Edits to a minibinder against ribosomal protein bL25

The target is the large ribosomal subunit protein bL25 from Bacteroidota.

Target sequence: MKSVSISGSPRENVGKRDAKEQRKNGMIPCVLYGGEKQYQFVVAKNEFKNLIYTPEVKYAVISIDGKEIPAILQASQFHPITDELLHVDFLEILENKPVTIALPIKIMGTSPGVLRGGKLVKKVRKLKVRGMLNDIPEFIPVDISGLDIDNSVKVNELKIDNITFVENPNAIVTMVLSTRNVEEAPTEEA

Starting binder sequence: GYPPPIEAAEFRRILRYKLRRLERRGFSEAQRRRARRRAEEERGSFRSPADLPEFFREFIAAQ

Folding the sequences together gives this model.
């Protein structure tokens, strides 16, 4: 799993008013927890380009208080109207402790069902996995080369070395459905 | 299993709002059509109100 370095500046004052002031200055309030110490800090908005504003999933290496602290992005808060980043939670990555993270799925290959006119349906955007940081890939490949119409790929059919899925193993990830009508044809009655 | 997908009315409301925001930000008609098509294709995978905004943030970043 790839990393992104970000620079954190400790916050002397915390609270709603200070948070608004920091955002006016282009700084995003952040918290880091899960280790021995909790940190409250700010990070320049543009440093999130390669961590949040990307389809890739990466972990952060936070430079704060003269330390380099590896952390996963645990949560982010966005303004519901302007979609501006408001706050970020980081969870510290501890040595010899597995992490749980949601990874995007990536459809690989070509389905014979789709070639025959079936419709590919994704049932989920991301799947949670658990493993050691170095074993976690950037995405979950989902091979549809064997899918014909009415076939599906379930979570238990996905294999990634040294990780486990934190999902129902019988949950469907993607499937191919038959198409009943062409768009320009009359709709059949039920 | 997964949480149920967001309701159709909610999906359409959020989709319309996000597409209008793309237009105001100067995205081309072709880009907006691609965003709509992708969102419609993945409709069954949007499970919370945050999923569709996240999809659009990722779509914008990929342009």
């Amino acid at each position: 799993m790839k990393s992104v370095s970000i620079s954190g500046s400790p916050r002397e004052n915390v609270g709603k008013r200070d948070a608004k002031e920091q955002r006016k200055n282009g700084m995003i309030p952040c918290v880091l927890y899960g280790g021995e110490k909790q940190y409250q800090f700010v990070v320049a908005k543009n440093e999130f380009k390669n961590l949040i504003y990307t389809p890739e999933v990466k972990y952060a290496v936070i430079s704060i208080d003269g330390k380099e602290i590896p952390a996963i992005l645990q949560a982010s808060q966005f303004h519901p109207i302007t979609d501006e980043l408001l706050h970020v939670d980081f969870l510290e990555i501890l040595e010899n402790k597995p992490v749980t993270i949601a990874l995007p799925i990536k459809i690989m290959g070509t389905s014979p069902g789709v070639l025959r006119g079936g419709k590919l349906v994704k049932k989920v955007r991301k799947l949670k996995v658990r493993g050691m940081l170095n074993d976690i890939p950037e995405f979950i490949p989902v091979d549809i080369s064997g899918l014909d119409i009415d076939n599906s790929v379930k979570v238990n059919e996905l294999k990634i070395d040294n990780i486990t899925f934190v999902e129902n193993p019988n949950a469907i990830v993607t499937m191919v459905l038959s198409t009943r009508n062409v768009e320009e044809a009359p709709t059949e009655e039920a | 299993g997964y949480p149920p997908p967001i309701e159709a009315a909610e999906f359409r409301r959020i989709l319309r709002y996000k597409l209008r925001r793309l237009e105001r930000r100067g995205f081309s008609e072709a880009q907006r059509r691609r965003a709509r098509r992708r969102a419609e294709e993945e409709r069954g995978s949007f499970r919370s109100p945050a999923d569709l905004p996240e999809f659009f943030r990722e779509f914008i970043a990929a342009q």

All structures and outcomes here are computational, so each verdict reflects a prediction and not an assay.

Trial 1. The starting binder, the first template, receives G44→E and R47→N. G44, in helix 2, only grazes target K122 and K123, while R47, in the following loop, hydrogen-bonds to the K123 backbone. The pair is likely an improvement and becomes the template. E44 lies against target V121 and forms a salt bridge with K123, and N47 keeps the backbone bond, although binder Y2 loses target I172. Adding an acid and removing a base plausibly suits this lysine-rich stretch, but neither edit is tested alone.

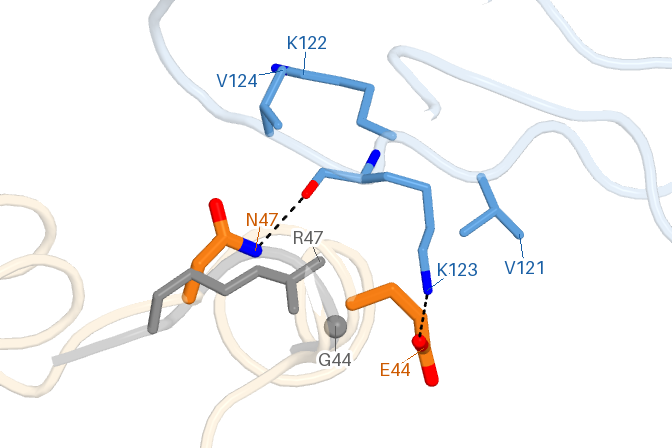
G44→E and R47→N beside target V121 to V124, with old side chains gray, new ones orange and target residues blue. Each close-up shows one of several predicted models, with close polar atoms joined by dashes; some don't hold up in repeat predictions, and the text doesn't count them.

Trial 2. The edits are G1→L and R57→Y. The N-terminal G1 brushes target K123; R57, in helix 3, rests against target Y53, F78 and D83 and pairs with the charge of D83. With these edits, predicted binding comes out far weaker than for the template, which stays. L1 skims target N168, and Y57 meets K49 and Y53 but leaves F78 and D83. The lost salt bridge is a reasonable suspect, though L1 may contribute.

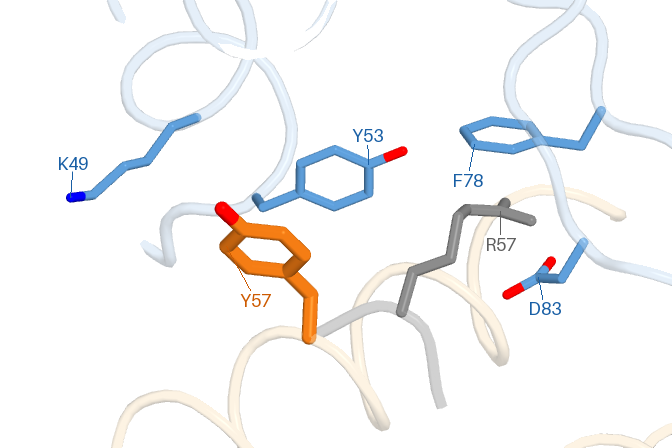
R57→Y with target K49, Y53, F78 and D83.

Trial 3. S45→A alters a helix 2 residue that sits against target K122 and V124 and shares a backbone-to-backbone hydrogen bond with K122. Carrying this edit, the binder is expected to attach with about equal firmness, and the template is unchanged. A45 retains those contacts and also touches K123. Because the bond uses only main-chain atoms, the serine hydroxyl appears dispensable.

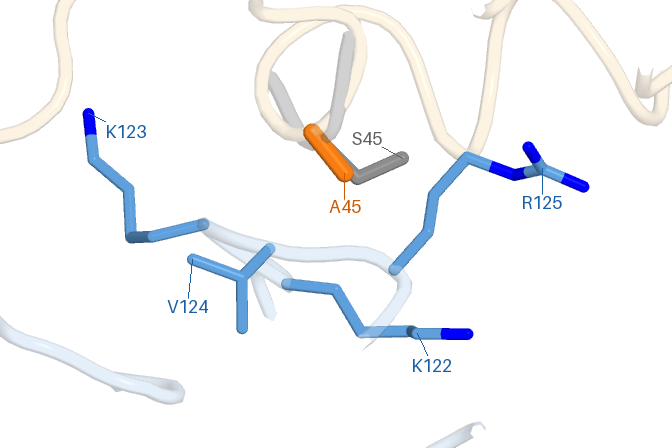
S45→A with target K122 to R125.

Trial 4. R57→N replaces the arginine that contacts target Y53 and F78 and forms a salt bridge with D83. The variant's modelled grip on the target loosens, and the edit is dropped. N57 reaches only Y53 and the binder shifts, with its A61 leaving target Y53 and its Y17 releasing the I81 backbone. A short, neutral amide probably cannot stand in for a long cation spanning the aromatic rings and the acid.

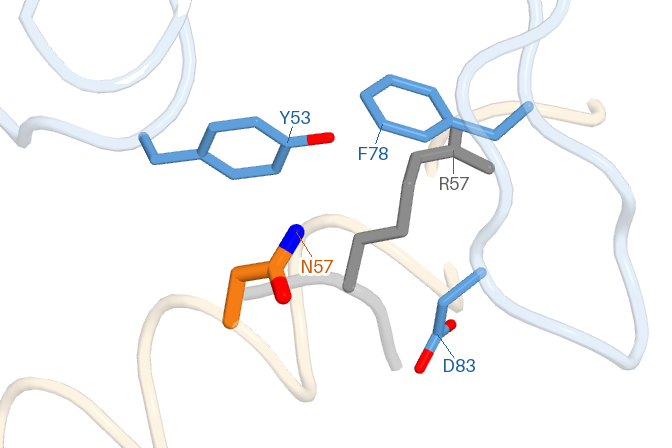
R57→N with target Y53, F78 and D83.

Trial 5. This trial combines E44→Y, F46→E and F55→Q. E44 contacts target V121 and K123, the loop residue F46 leans on target R125, and F55 in helix 3 only brushes R125. The combination is likely a major setback and is discarded. No reliable binding arrangement emerges, so new contacts cannot be read. Losing the salt bridge to K123 could be responsible, as could removing two phenylalanines that may support the binder's own fold.

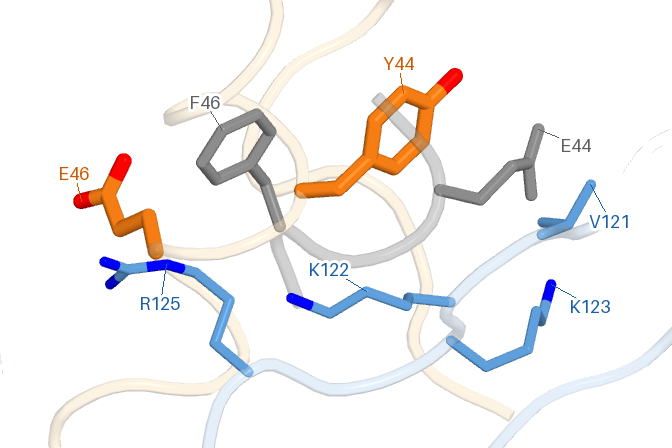
F46→E and E44→Y, laid onto the template's pose, with target V121, K122, K123 and R125.

Trial 6. N47→F replaces the loop residue that hydrogen-bonds to the target K123 backbone. With this edit, computed binding comes out much weaker than for the template, which is retained. F47 settles against target V124 but makes no hydrogen bond, while binder E44 loses V121 and S45 loses K122, backbone bond included. Arginine and asparagine both bond to K123 from here, suggesting that a polar side chain holds this segment in register.

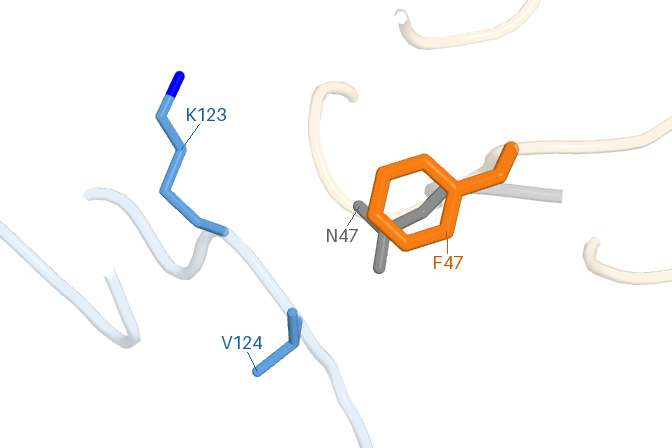
N47→F with target K123 and V124.

Trial 7. Y17→R changes a helix 1 residue that hydrogen-bonds to the backbone of target I81. Carrying R17, the binder is predicted to attach more firmly, and this variant becomes the template. The arginine gives up that bond and merely grazes target P80, so the contacts do not explain the gain. Attraction to the nearby acidic D83 and E84 of the target is one possibility.

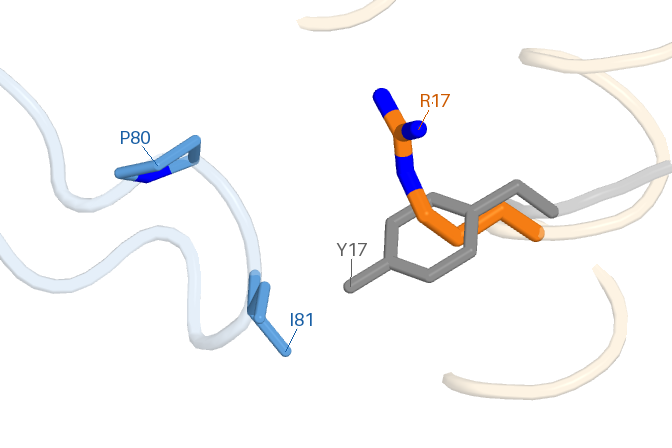
Y17→R with target P80 and I81.

Trial 8. The edits are E44→N, F46→N and F55→L. E44 lies along target V121 and pairs with K123, F46 rests on target R125, and F55 touches R125 lightly. The variant's predicted grip loosens sharply, and the template stands. As in trial 5, the binder cannot be placed with confidence. Two different sets of replacements now suggest that something among the acid and the two rings is needed, without revealing which.

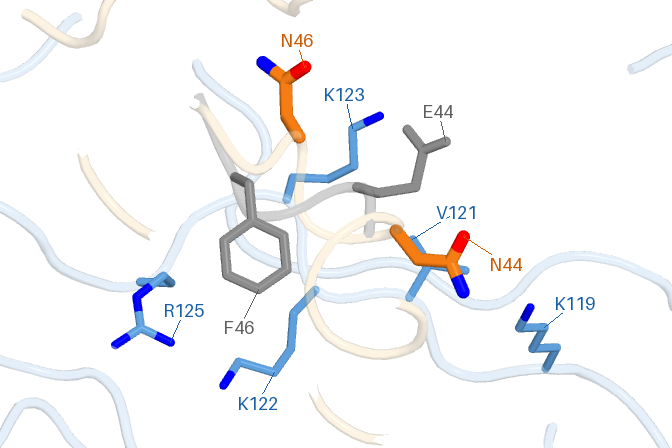
E44→N and F46→N, laid onto the template's pose, with target K119, V121, K122, K123 and R125.

Trial 9. Y2→D affects the N-terminal loop, where the tyrosine lies against target A171. The edit is likely a setback and is not kept. D2 still touches A171, and binder R21 gains contact with target T82, so the contacts offer little explanation. A small, charged side chain may cover this nonpolar spot less well than a ring does.

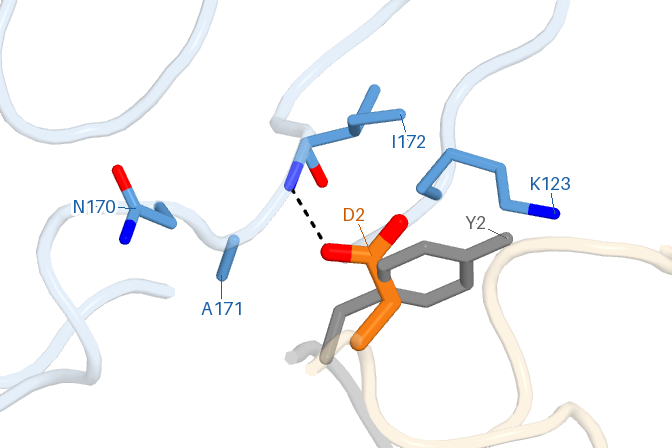
Y2→D with target K123, N170, A171 and I172.

Trial 10. R43→K exchanges basic residues at a helix 2 position without persistent target contact. With K43, modelled binding comes out weaker than for the template, so arginine stays. The lysine also stays clear of the target, but binder N47 loses its bond to the target K123 backbone, while R21 gains contact with T82. The effect is presumably indirect, perhaps through the shape of the loop after helix 2.

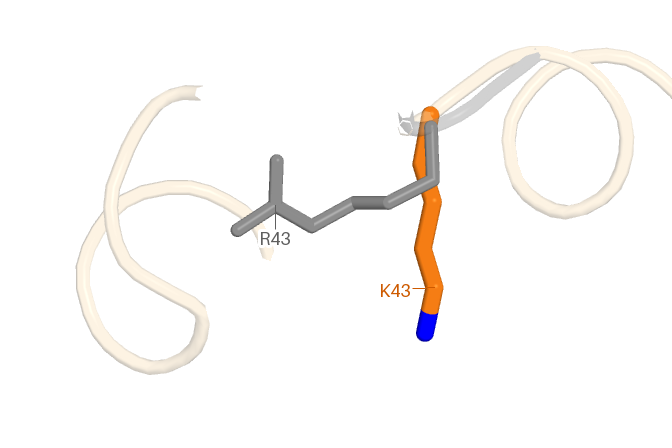
R43→K, with no target residue near enough to draw.

Trial 11. This trial combines K18→F, R21→V and S45→A. In helix 1, K18 forms a salt bridge with target D83 and R21 hydrogen-bonds to the T82 backbone; S45 lies along target K122 to V124. Carrying all three, the binder is expected to attach more firmly, and they enter the template. F18 and V21 both rest against D83, and A45 keeps the backbone bond to K122. Binder R24 and R25 now bond to the backbones of target I81 and T82, and the backbone of binder D51 bonds to R125; R57 lies less closely against D83 but keeps its salt bridge. Since S45→A made little difference in trial 3, the helix 1 pair probably drives the gain, perhaps by reseating that helix against the target loop.

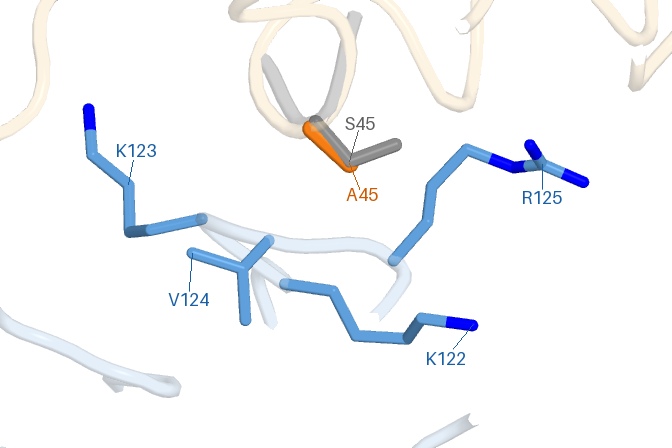
S45→A with target K122, K123, V124 and R125.

Trial 12. L22→M changes a helix 1 residue that has no lasting contact with the target. The variant's computed grip tightens, making it the template. M22 does not engage the target either, and the only new contact is between binder P3 and target A171. A subtle change in the binder's internal packing is conceivable, but the contacts leave the cause open.

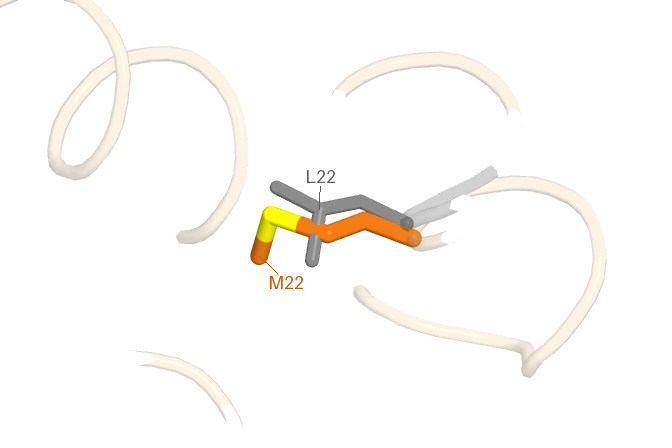
L22→M, with no target residue close enough to show.

Trial 13. The edits are R17→Q and A61→V. R17 skims target P80 and D83, and A61, near the end of helix 3, sits against target Y53. The pair is likely a setback, and neither edit is carried forward. Q17 hydrogen-bonds to the P80 backbone and binder E42 gains a salt bridge with target K122, but V61 leaves Y53 and binder P3 leaves A171. Either the lost charge near D83 or a poorer fit of branched valine could account for the result.

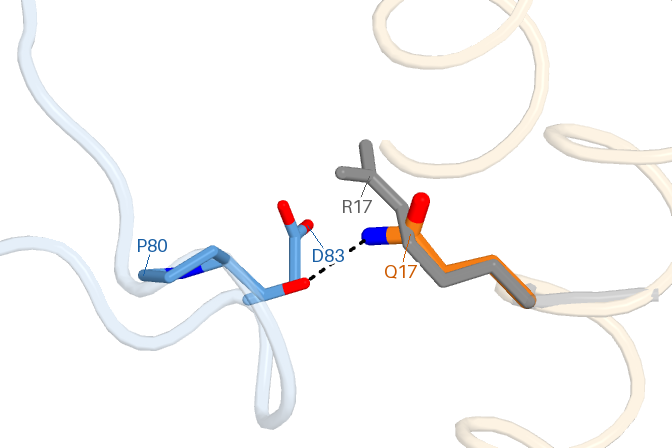
R17→Q with target P80 and D83.

Trial 14. E42→M replaces a helix 2 acid that forms a salt bridge with target R125. With M42, predicted binding comes out about equal to that of the template, which is kept. The methionine lies along R125, while binder R17 gains a bond to the target H79 backbone, contact with P80 and a salt bridge with D83. The charge at position 42 seems replaceable, although those gains may mask a cost.

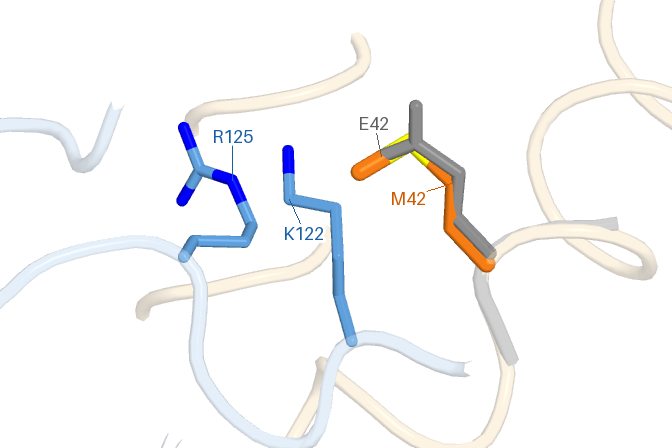
E42→M with target K122 and R125.

Trial 15. R57→F replaces the arginine lying against target Y53 and F78 and paired with D83. Carrying F57, the binder is predicted to attach far less firmly, and the edit is rejected. The ring touches only Y53, and binder R24 and R25 lose their links to target I81, T82 and E84. Tyrosine, asparagine and phenylalanine all forfeit F78 and D83, which suggests that arginine's reach and charge together anchor the binder here.

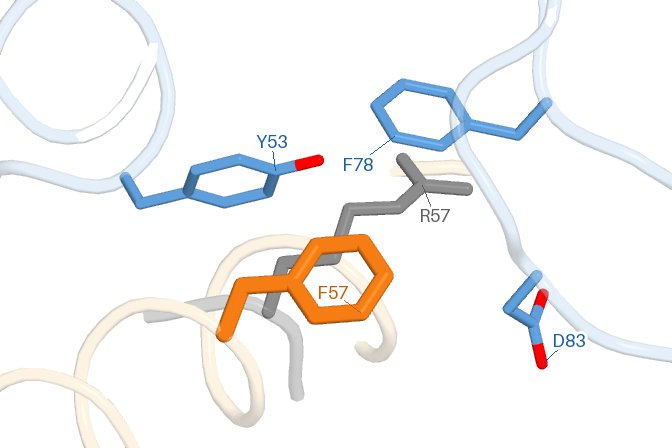
R57→F with target Y53, F78 and D83.

Trial 16. This trial combines E42→I, E58→A and A61→E. E42 and E58 each form a salt bridge with target R125, E58 also lies against T54 and P55, and A61 touches Y53. The variant's modelled grip loosens greatly, and the template stays. No dependable placement of the binder is found. Methionine was tolerated at 42, so suspicion leans toward the helix 3 edits or the removal of both acidic partners of R125 at once, though no edit is isolated.

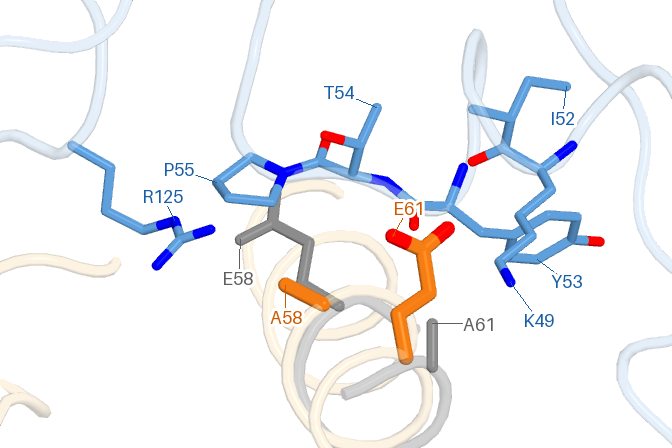
A61→E and E58→A, laid onto the template's pose, with target K49, I52, Y53, T54, P55 and R125.

The best design is that of trial 12, which carries Y17→R, K18→F, R21→V, L22→M, G44→E, S45→A and R47→N. It is predicted to bind far better than the starting design, with a confidently modelled interface.

Final binder sequence: GYPPPIEAAEFRRILRRFLRVMERRGFSEAQRRRARRRAEEEREAFNSPADLPEFFREFIAAQ

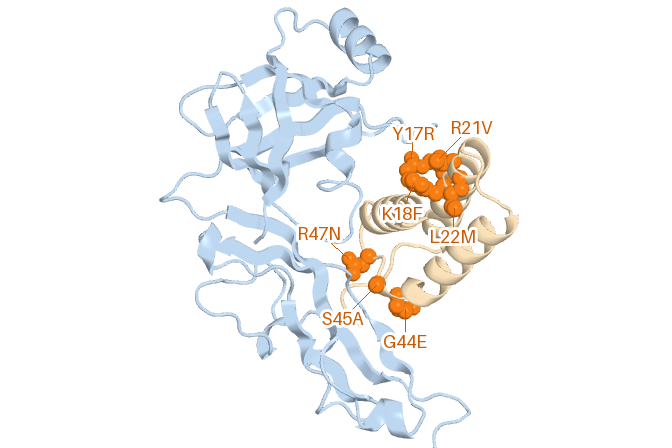
The whole final complex, with the target pale blue, the binder pale orange and side chains that differ from the start as orange spheres.

The predictions favor arginine at binder position 57, reaching target Y53, F78 and D83, and a polar residue such as asparagine at 47, bonded to the K123 backbone. Along the target's basic V121 to K126 stretch, they favor a small residue at 45 and are consistent with acids at 44, 54 and 58 and a ring at 46, although these last four are not tested singly; position 42 accepts glutamate or methionine. Facing the target's P80 to E84 loop, the preferred helix 1 has arginine at 17 and nonpolar residues at 18 and 21, with R24 and R25 supplying backbone bonds. Tyrosine at 2 and alanine at 61 cover target A171 and Y53, and M22 and R43 are favored despite lacking steady contact. The predictions argue against aromatic or short neutral residues at 57, phenylalanine at 47, aspartate at 2, and replacing 44, 46 and 55 or 42, 58 and 61 together.